# Nanobody variants against a DUF5678 domain-containing protein

Target, a DUF5678 domain-containing protein from the Terrabacteria group: MANQYEIRLKGHLSSQWASYFEGFKLVLGENGETVLTGEVIDQSALHGLLDRIRDLGLPLLAVNLLQNEKGRGSGPAQTETENEN

Starting nanobody, numbered sequentially along the chain: EVQLVESGGGVVQPGGSLRLSCAASGFTFSSNVMHWVRQAPGKGPEWVSSISPKNGIRLYADSVKGRFTISRDNSKNTLYLQMNSLRPEDTALYYCARIERVLNPDGTYSFDFGYSSQGTLVTVSS

All structures and binding outcomes were computed, and none was measured experimentally.

## The binder loop beside target His12

With Ser110Tyr in place, the binder was predicted to bind far worse than the starting design. Binder Ser110 had only grazed target His12, and the variant could not be placed reliably on the target. A bulky ring may fit poorly here, but no dependable contacts were available to confirm this.

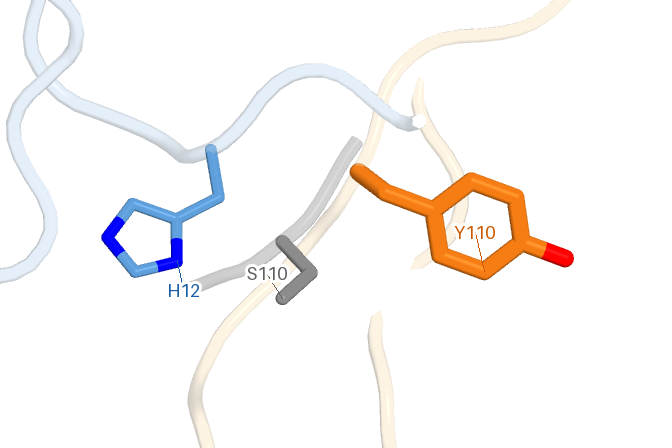
Ser110Tyr beside target His12, with the old side chain in gray, the new one in orange and the target in blue. Dashes in these pictures mark polar contacts in a single prediction; the description keeps to bonds found in a majority of the models.

Tyr109Trp left predicted binding about as tight as before, and the starting design remained the running best. Both residues formed a backbone-to-backbone hydrogen bond with target His12, an interaction that does not directly involve the side chain.

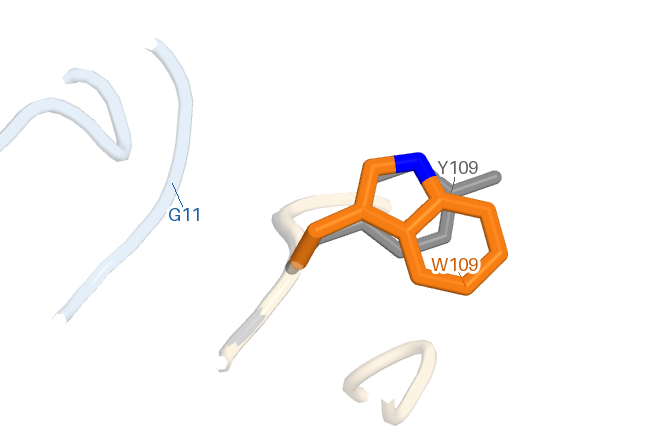
Tyr109Trp, shown with target Gly11.

For predicted binding, Ser50Asn + Ser110Glu + Phe113Tyr + Tyr115Asp was very harmful. Binder Phe113 had rested against target Gln16 and Trp17, while binder Ser50, Ser110 and Tyr115 had lightly touched target Tyr20, His12 and Gln16, respectively. No reliable complex emerged, and the loss could not be assigned to one substitution.

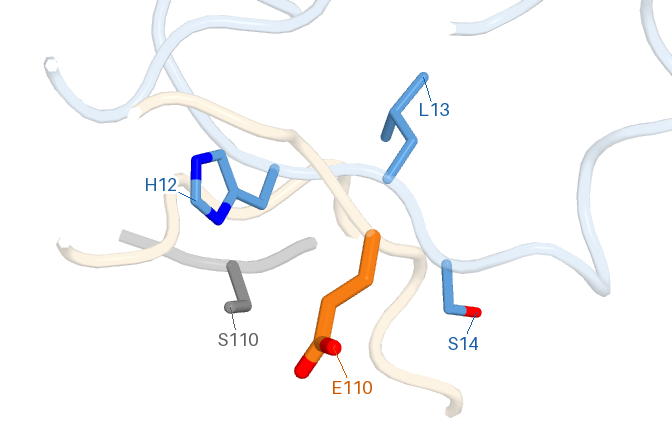
Ser110Glu with target His12, Leu13 and Ser14, the variant superimposed on the earlier design's pose.

## The target helices bearing Trp17 and Asp55

With Ile99Thr, the binder was predicted to bind better, and this design became the running best. Binder Ile99 had contacted target Trp17 and Leu56. The smaller threonine kept only Trp17, while binder His35 gained a contact with the same ring. A modest resettling around Trp17 may have outweighed the lost contact.

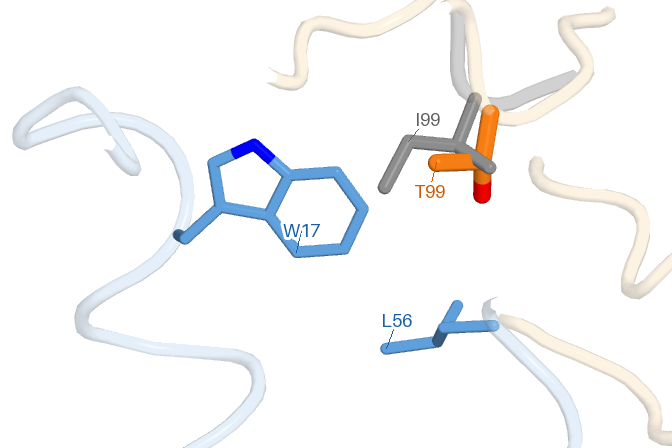
Ile99Thr with target Trp17 and Leu56, the old binder superimposed on the new pose.

Ile57Tyr tightened modelled binding and was carried forward alongside Thr99. Binder Ile57 had made no consistent contact, whereas tyrosine lay against target Arg52 and Asp55 and hydrogen-bonded to Asp55. Its ring and hydroxyl plausibly suited this charged helix by providing both a packing surface and a donor for the carboxylate.

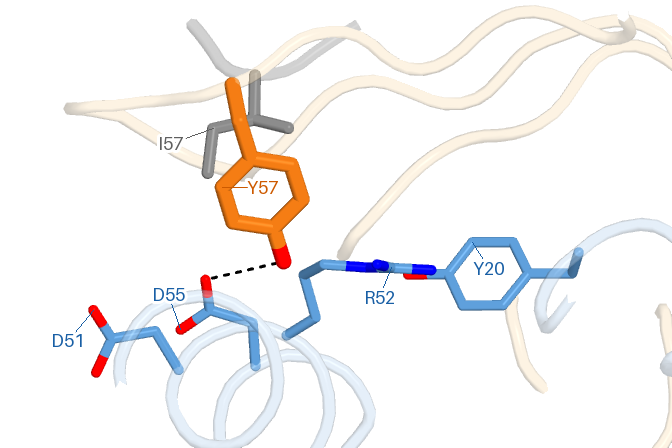
Ile57Tyr, shown with target Tyr20, Asp51, Arg52 and Asp55.

Leu59Thr was detrimental to predicted binding and was not retained. Binder Leu59 had nestled against target Tyr20 and Arg52, but threonine only brushed them. The shorter, more polar side chain probably could not cover the aromatic ring and the arginine's aliphatic stem as well.

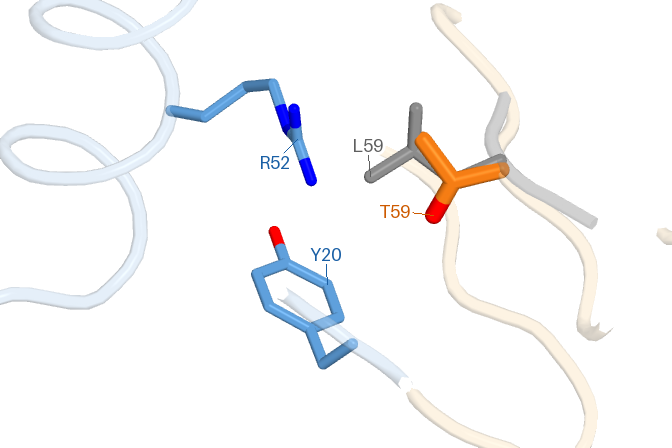
Leu59Thr, shown with target Tyr20 and Arg52.

## The long binder loop and its surroundings

Carrying Arg101Pro + Leu103Ile + Asn104Gly + Tyr109Ile, the binder was expected to bind worse than the running best. The first three positions had no lasting target contact before or after. Binder Ile109 preserved the backbone bond to target His12, which also gained a contact from binder Thr108. These contacts did not explain the decline, although proline and glycine could have altered the loop's shape or flexibility.

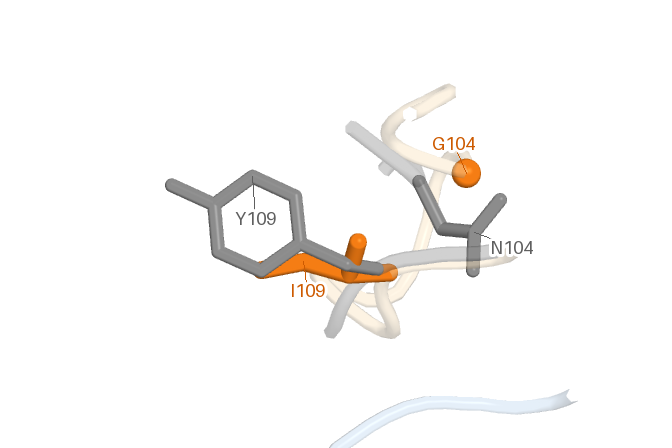
Tyr109Ile and Asn104Gly, with no target residue near enough to be drawn.

Pro53Val + Tyr57Leu + Tyr109Phe + Phe111Leu left predicted binding far weaker. Binder position 53 lost its contact with target Asp55, and Leu57 merely skimmed target Arg52 and Asp55, with no hydrogen bond. Binder Leu111 kept its backbone bonds but exchanged packing against target Gly11 and Pro59 for Trp17 and Leu56. New contacts from binder Phe109 to target Lys10, Gly11 and Leu58, and from binder Arg101 to target Gly57, evidently did not compensate. The losses around Asp55 were one possible cause.

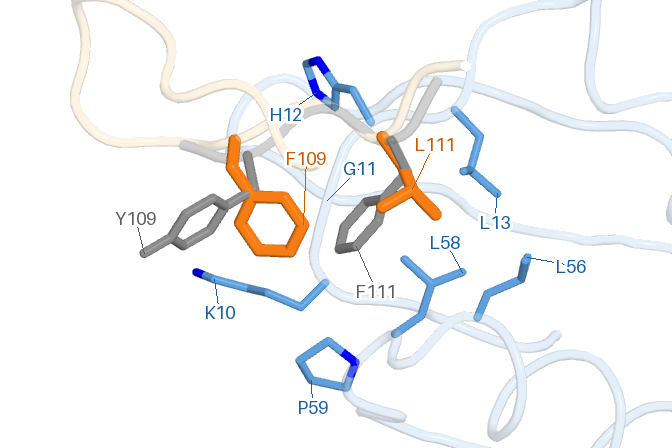
Phe111Leu and Tyr109Phe, shown with target Lys10 through Leu13, Leu56, Leu58 and Pro59.

For computed binding, Tyr57Leu + Arg58Pro + Tyr109Ile + Phe111Tyr was harmful. Binder Leu57 lost hold of target Arg52 and Asp55, binder position 58 still made no stable contact, and Ile109 kept its backbone bond. Binder Tyr111 retained most of the phenylalanine's interactions, losing target Pro59 but hydrogen-bonding to the backbone of target Gly57. Removal of Tyr57 was a likely contributor, though this design did not isolate it.

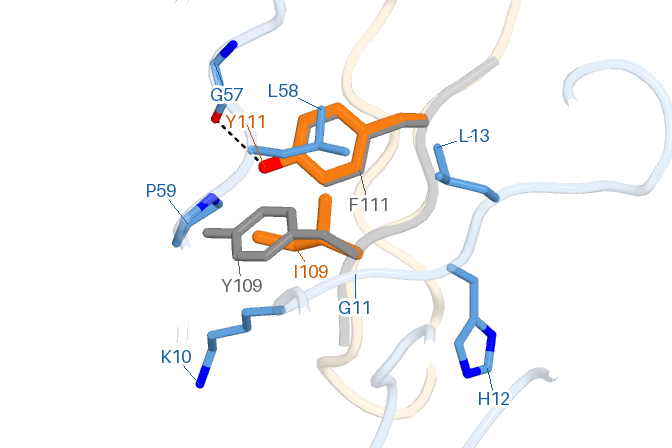
Phe111Tyr and Tyr109Ile, shown with target Lys10 through Leu13 and Gly57 through Pro59.

With Thr99Met in place, the binder was predicted to bind worse, so the running best kept threonine. Methionine reached target Leu56 and Leu58 in addition to Trp17, and the contacts alone therefore did not account for the result. Its long, flexible side chain may have been harder to accommodate than a compact, branched one.

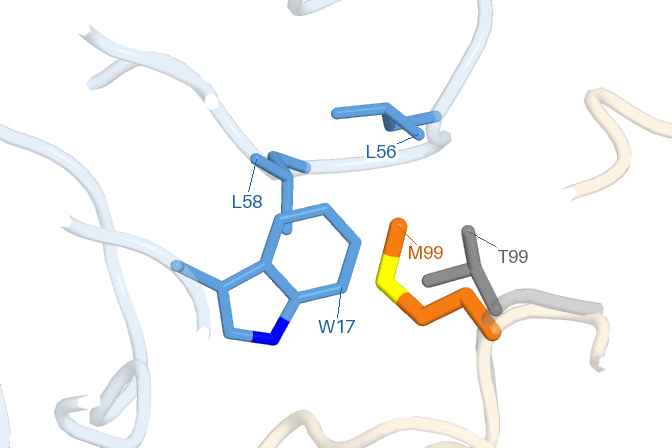
Thr99Met, shown with target Trp17, Leu56 and Leu58.

Thr99Ile + Glu100Ala + Phe111Tyr + Asp112His left predicted binding tighter, and all four substitutions entered the running best. The restored binder Ile99 contacted target Trp17, Leu56 and Leu58. Binder Tyr111 gave up target Pro59 but added a backbone-to-backbone hydrogen bond with target Ser14. Binder position 100 still had no persistent contact, and position 112 still only grazed target Ser14 and Trp17.

No single substitution could be credited. Isoleucine had earlier fared worse than threonine at position 99, and Tyr111 had appeared in a less favorable design, so their effects may have depended on, or been masked by, the accompanying changes.

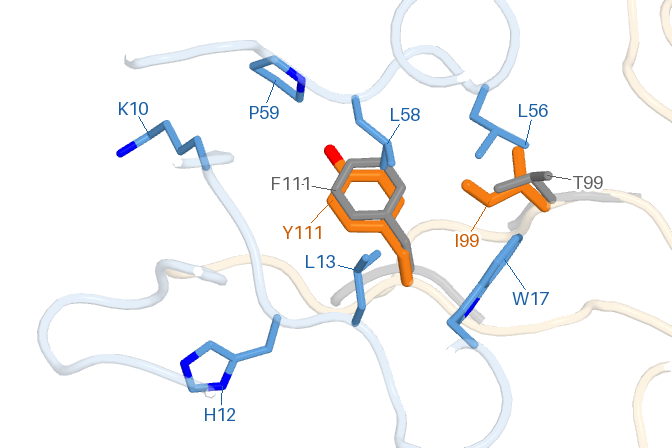
Phe111Tyr and Thr99Ile, shown with target Lys10, His12, Leu13, Trp17, Leu56, Leu58 and Pro59.

## The surface around target Arg52 and Asp55

Ser52Arg was unfavorable for modelled binding and was not kept. The binder's serine had scarcely reached target Asp55, whereas arginine lay against it and formed a salt bridge. Binder Trp47 also gained a backbone hydrogen bond to target Ser19. However, binder Val33, His35 and Ser50 lost their contacts with target Leu56, Trp17 and Tyr20, respectively, suggesting that the charge pair came at the expense of more useful packing.

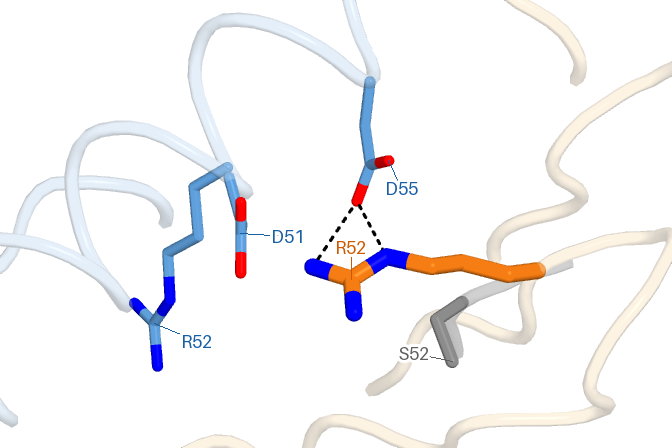
Binder Ser52Arg, shown with target Asp51, Arg52 and Asp55.

With Val33Trp + Pro53Arg + Tyr109Leu + Ser110Thr, the binder was predicted to bind far worse. Binder Val33 and Pro53 had both contacted target Asp55. Their replacements hydrogen-bonded to it, with Arg53 adding a salt bridge and Trp33 also reaching target Arg52. Contacts at binder positions 109 and 110 changed little, and binder Phe113 gained a backbone bond to target Gln16.

Meanwhile, binder Tyr57 lost both its packing and its hydrogen bond with Asp55, and binder Ile99 lost target Leu58. The two larger residues may have displaced Tyr57, although neither was tested alone.

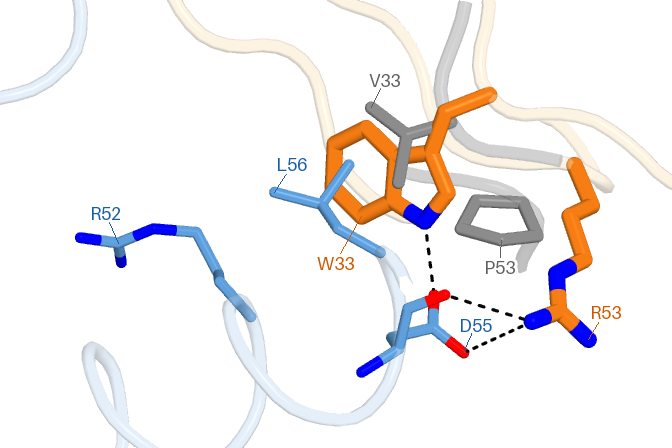
Val33Trp and Pro53Arg, shown with target Arg52, Asp55 and Leu56.

Leu59Asp left expected binding far weaker than that of the running best. Packing against target Tyr20 and Arg52 gave way to a salt bridge with Arg52, which also placed the new carboxylate near target Asp55. Binder Trp47 shifted its packing from target Ser19 to Arg52 and gained a backbone bond to Ser19, while binder Val33 and His35 lost target Leu56 and Trp17. Charge repulsion and lost nonpolar contact probably outweighed the gains.

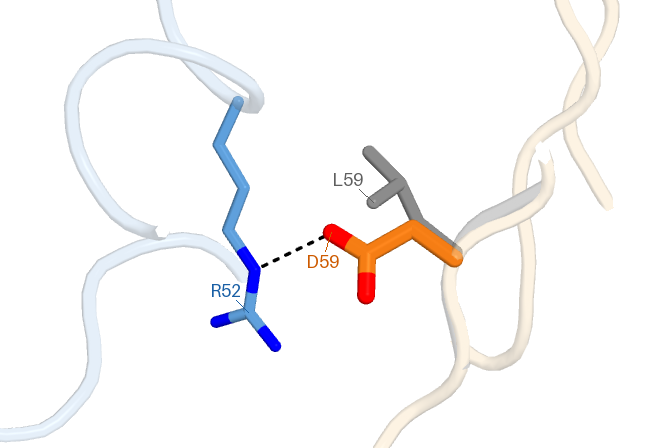
Leu59Asp with target Arg52, the old binder superimposed on the new pose.

For predicted binding, Tyr57Phe was harmful, and tyrosine was retained. The phenylalanine ring still lay against target Arg52 and Asp55, but the hydrogen bond to Asp55 was gone. Because only the hydroxyl was removed, this comparison suggested that the bond supplied part of the tyrosine's advantage.

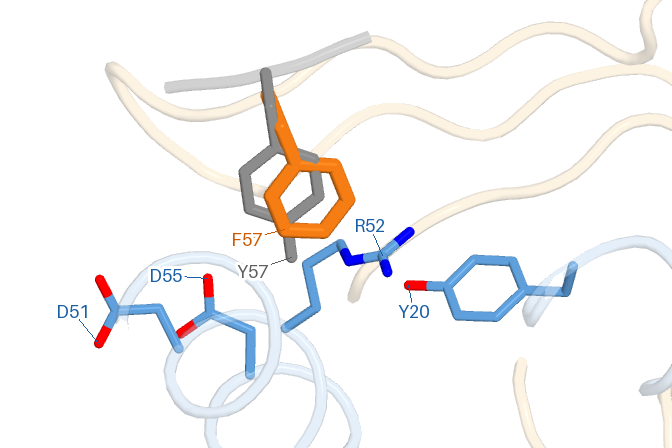
Tyr57Phe, shown with target Tyr20, Asp51, Arg52 and Asp55.

## Aromatic contacts around target Leu13 and Trp17

With Val33Asn + Tyr109Ala + Tyr111Gln + Phe113Trp in place, the binder was predicted to bind far worse, and no dependable bound arrangement was found. Binder Val33 had contacted target Asp55 and Leu56, Tyr111 had covered target Gly11, Leu13 and Leu58, and Phe113 had met target Gln16 and Trp17. Binder Tyr109 had bonded through its backbone. Polar residues at positions 33 and 111 may have suited the target's leucines poorly, but the individual effects could not be separated.

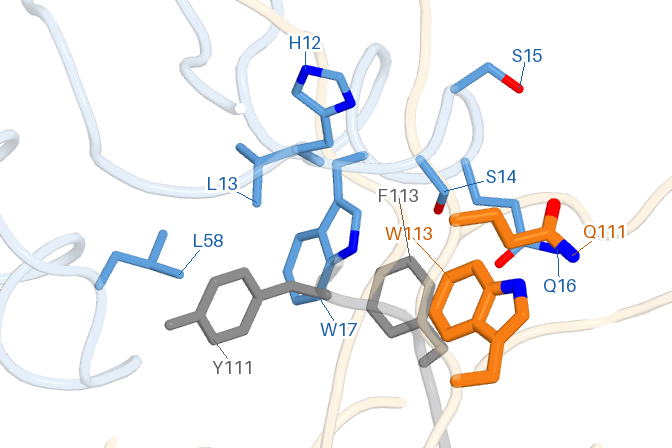
Tyr111Gln and Phe113Trp with target His12 through Trp17 and Leu58, the variant superimposed on the earlier design's pose.

## The interface as a whole

The best design overall differed from the start by Ile57Tyr + Glu100Ala + Phe111Tyr + Asp112His, with position 99 back at isoleucine. It was predicted to bind far better than the start, and its interface was modelled with confidence.

Its sequence was: EVQLVESGGGVVQPGGSLRLSCAASGFTFSSNVMHWVRQAPGKGPEWVSSISPKNGYRLYADSVKGRFTISRDNSKNTLYLQMNSLRPEDTALYYCARIARVLNPDGTYSYHFGYSSQGTLVTVSS

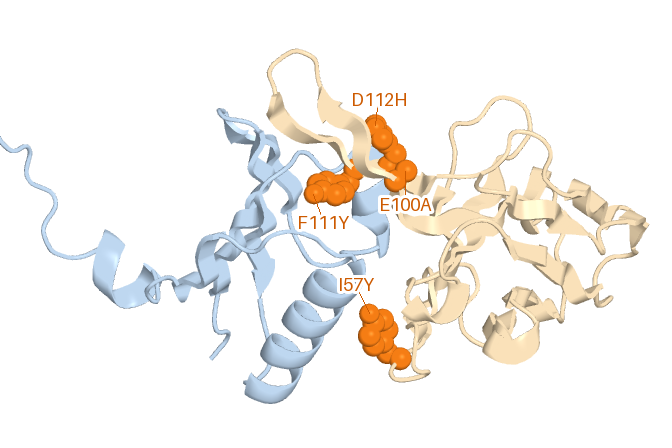
The final complex, with the target in pale blue, the binder in pale orange and side chains that differ from the start as orange spheres.

Along the target's helices, the predictions favored tyrosine at binder position 57, with its ring against target Arg52 and Asp55 and its hydroxyl bonded to Asp55. They also favored leucine at 59, spanning target Tyr20 and Arg52, and a compact, branched residue at 99, threonine or isoleucine depending on context, against target Trp17. Binder Val33, His35, Trp47, Ser50 and Pro53 supplied the surrounding packing.

Along the target's His12 loop, the favored designs made backbone hydrogen bonds from binder positions 109 and 111, with tyrosine or tryptophan tolerated at 109. They kept a small serine at 110 and aromatic rings at 111 and 113, although those rings were varied only in combination.

The predictions disfavored a bulky ring at 110, methionine at 99, short polar or acidic residues at 59, and large side chains crowding target Asp55. New salt bridges brought no net predicted benefit when existing packing was lost.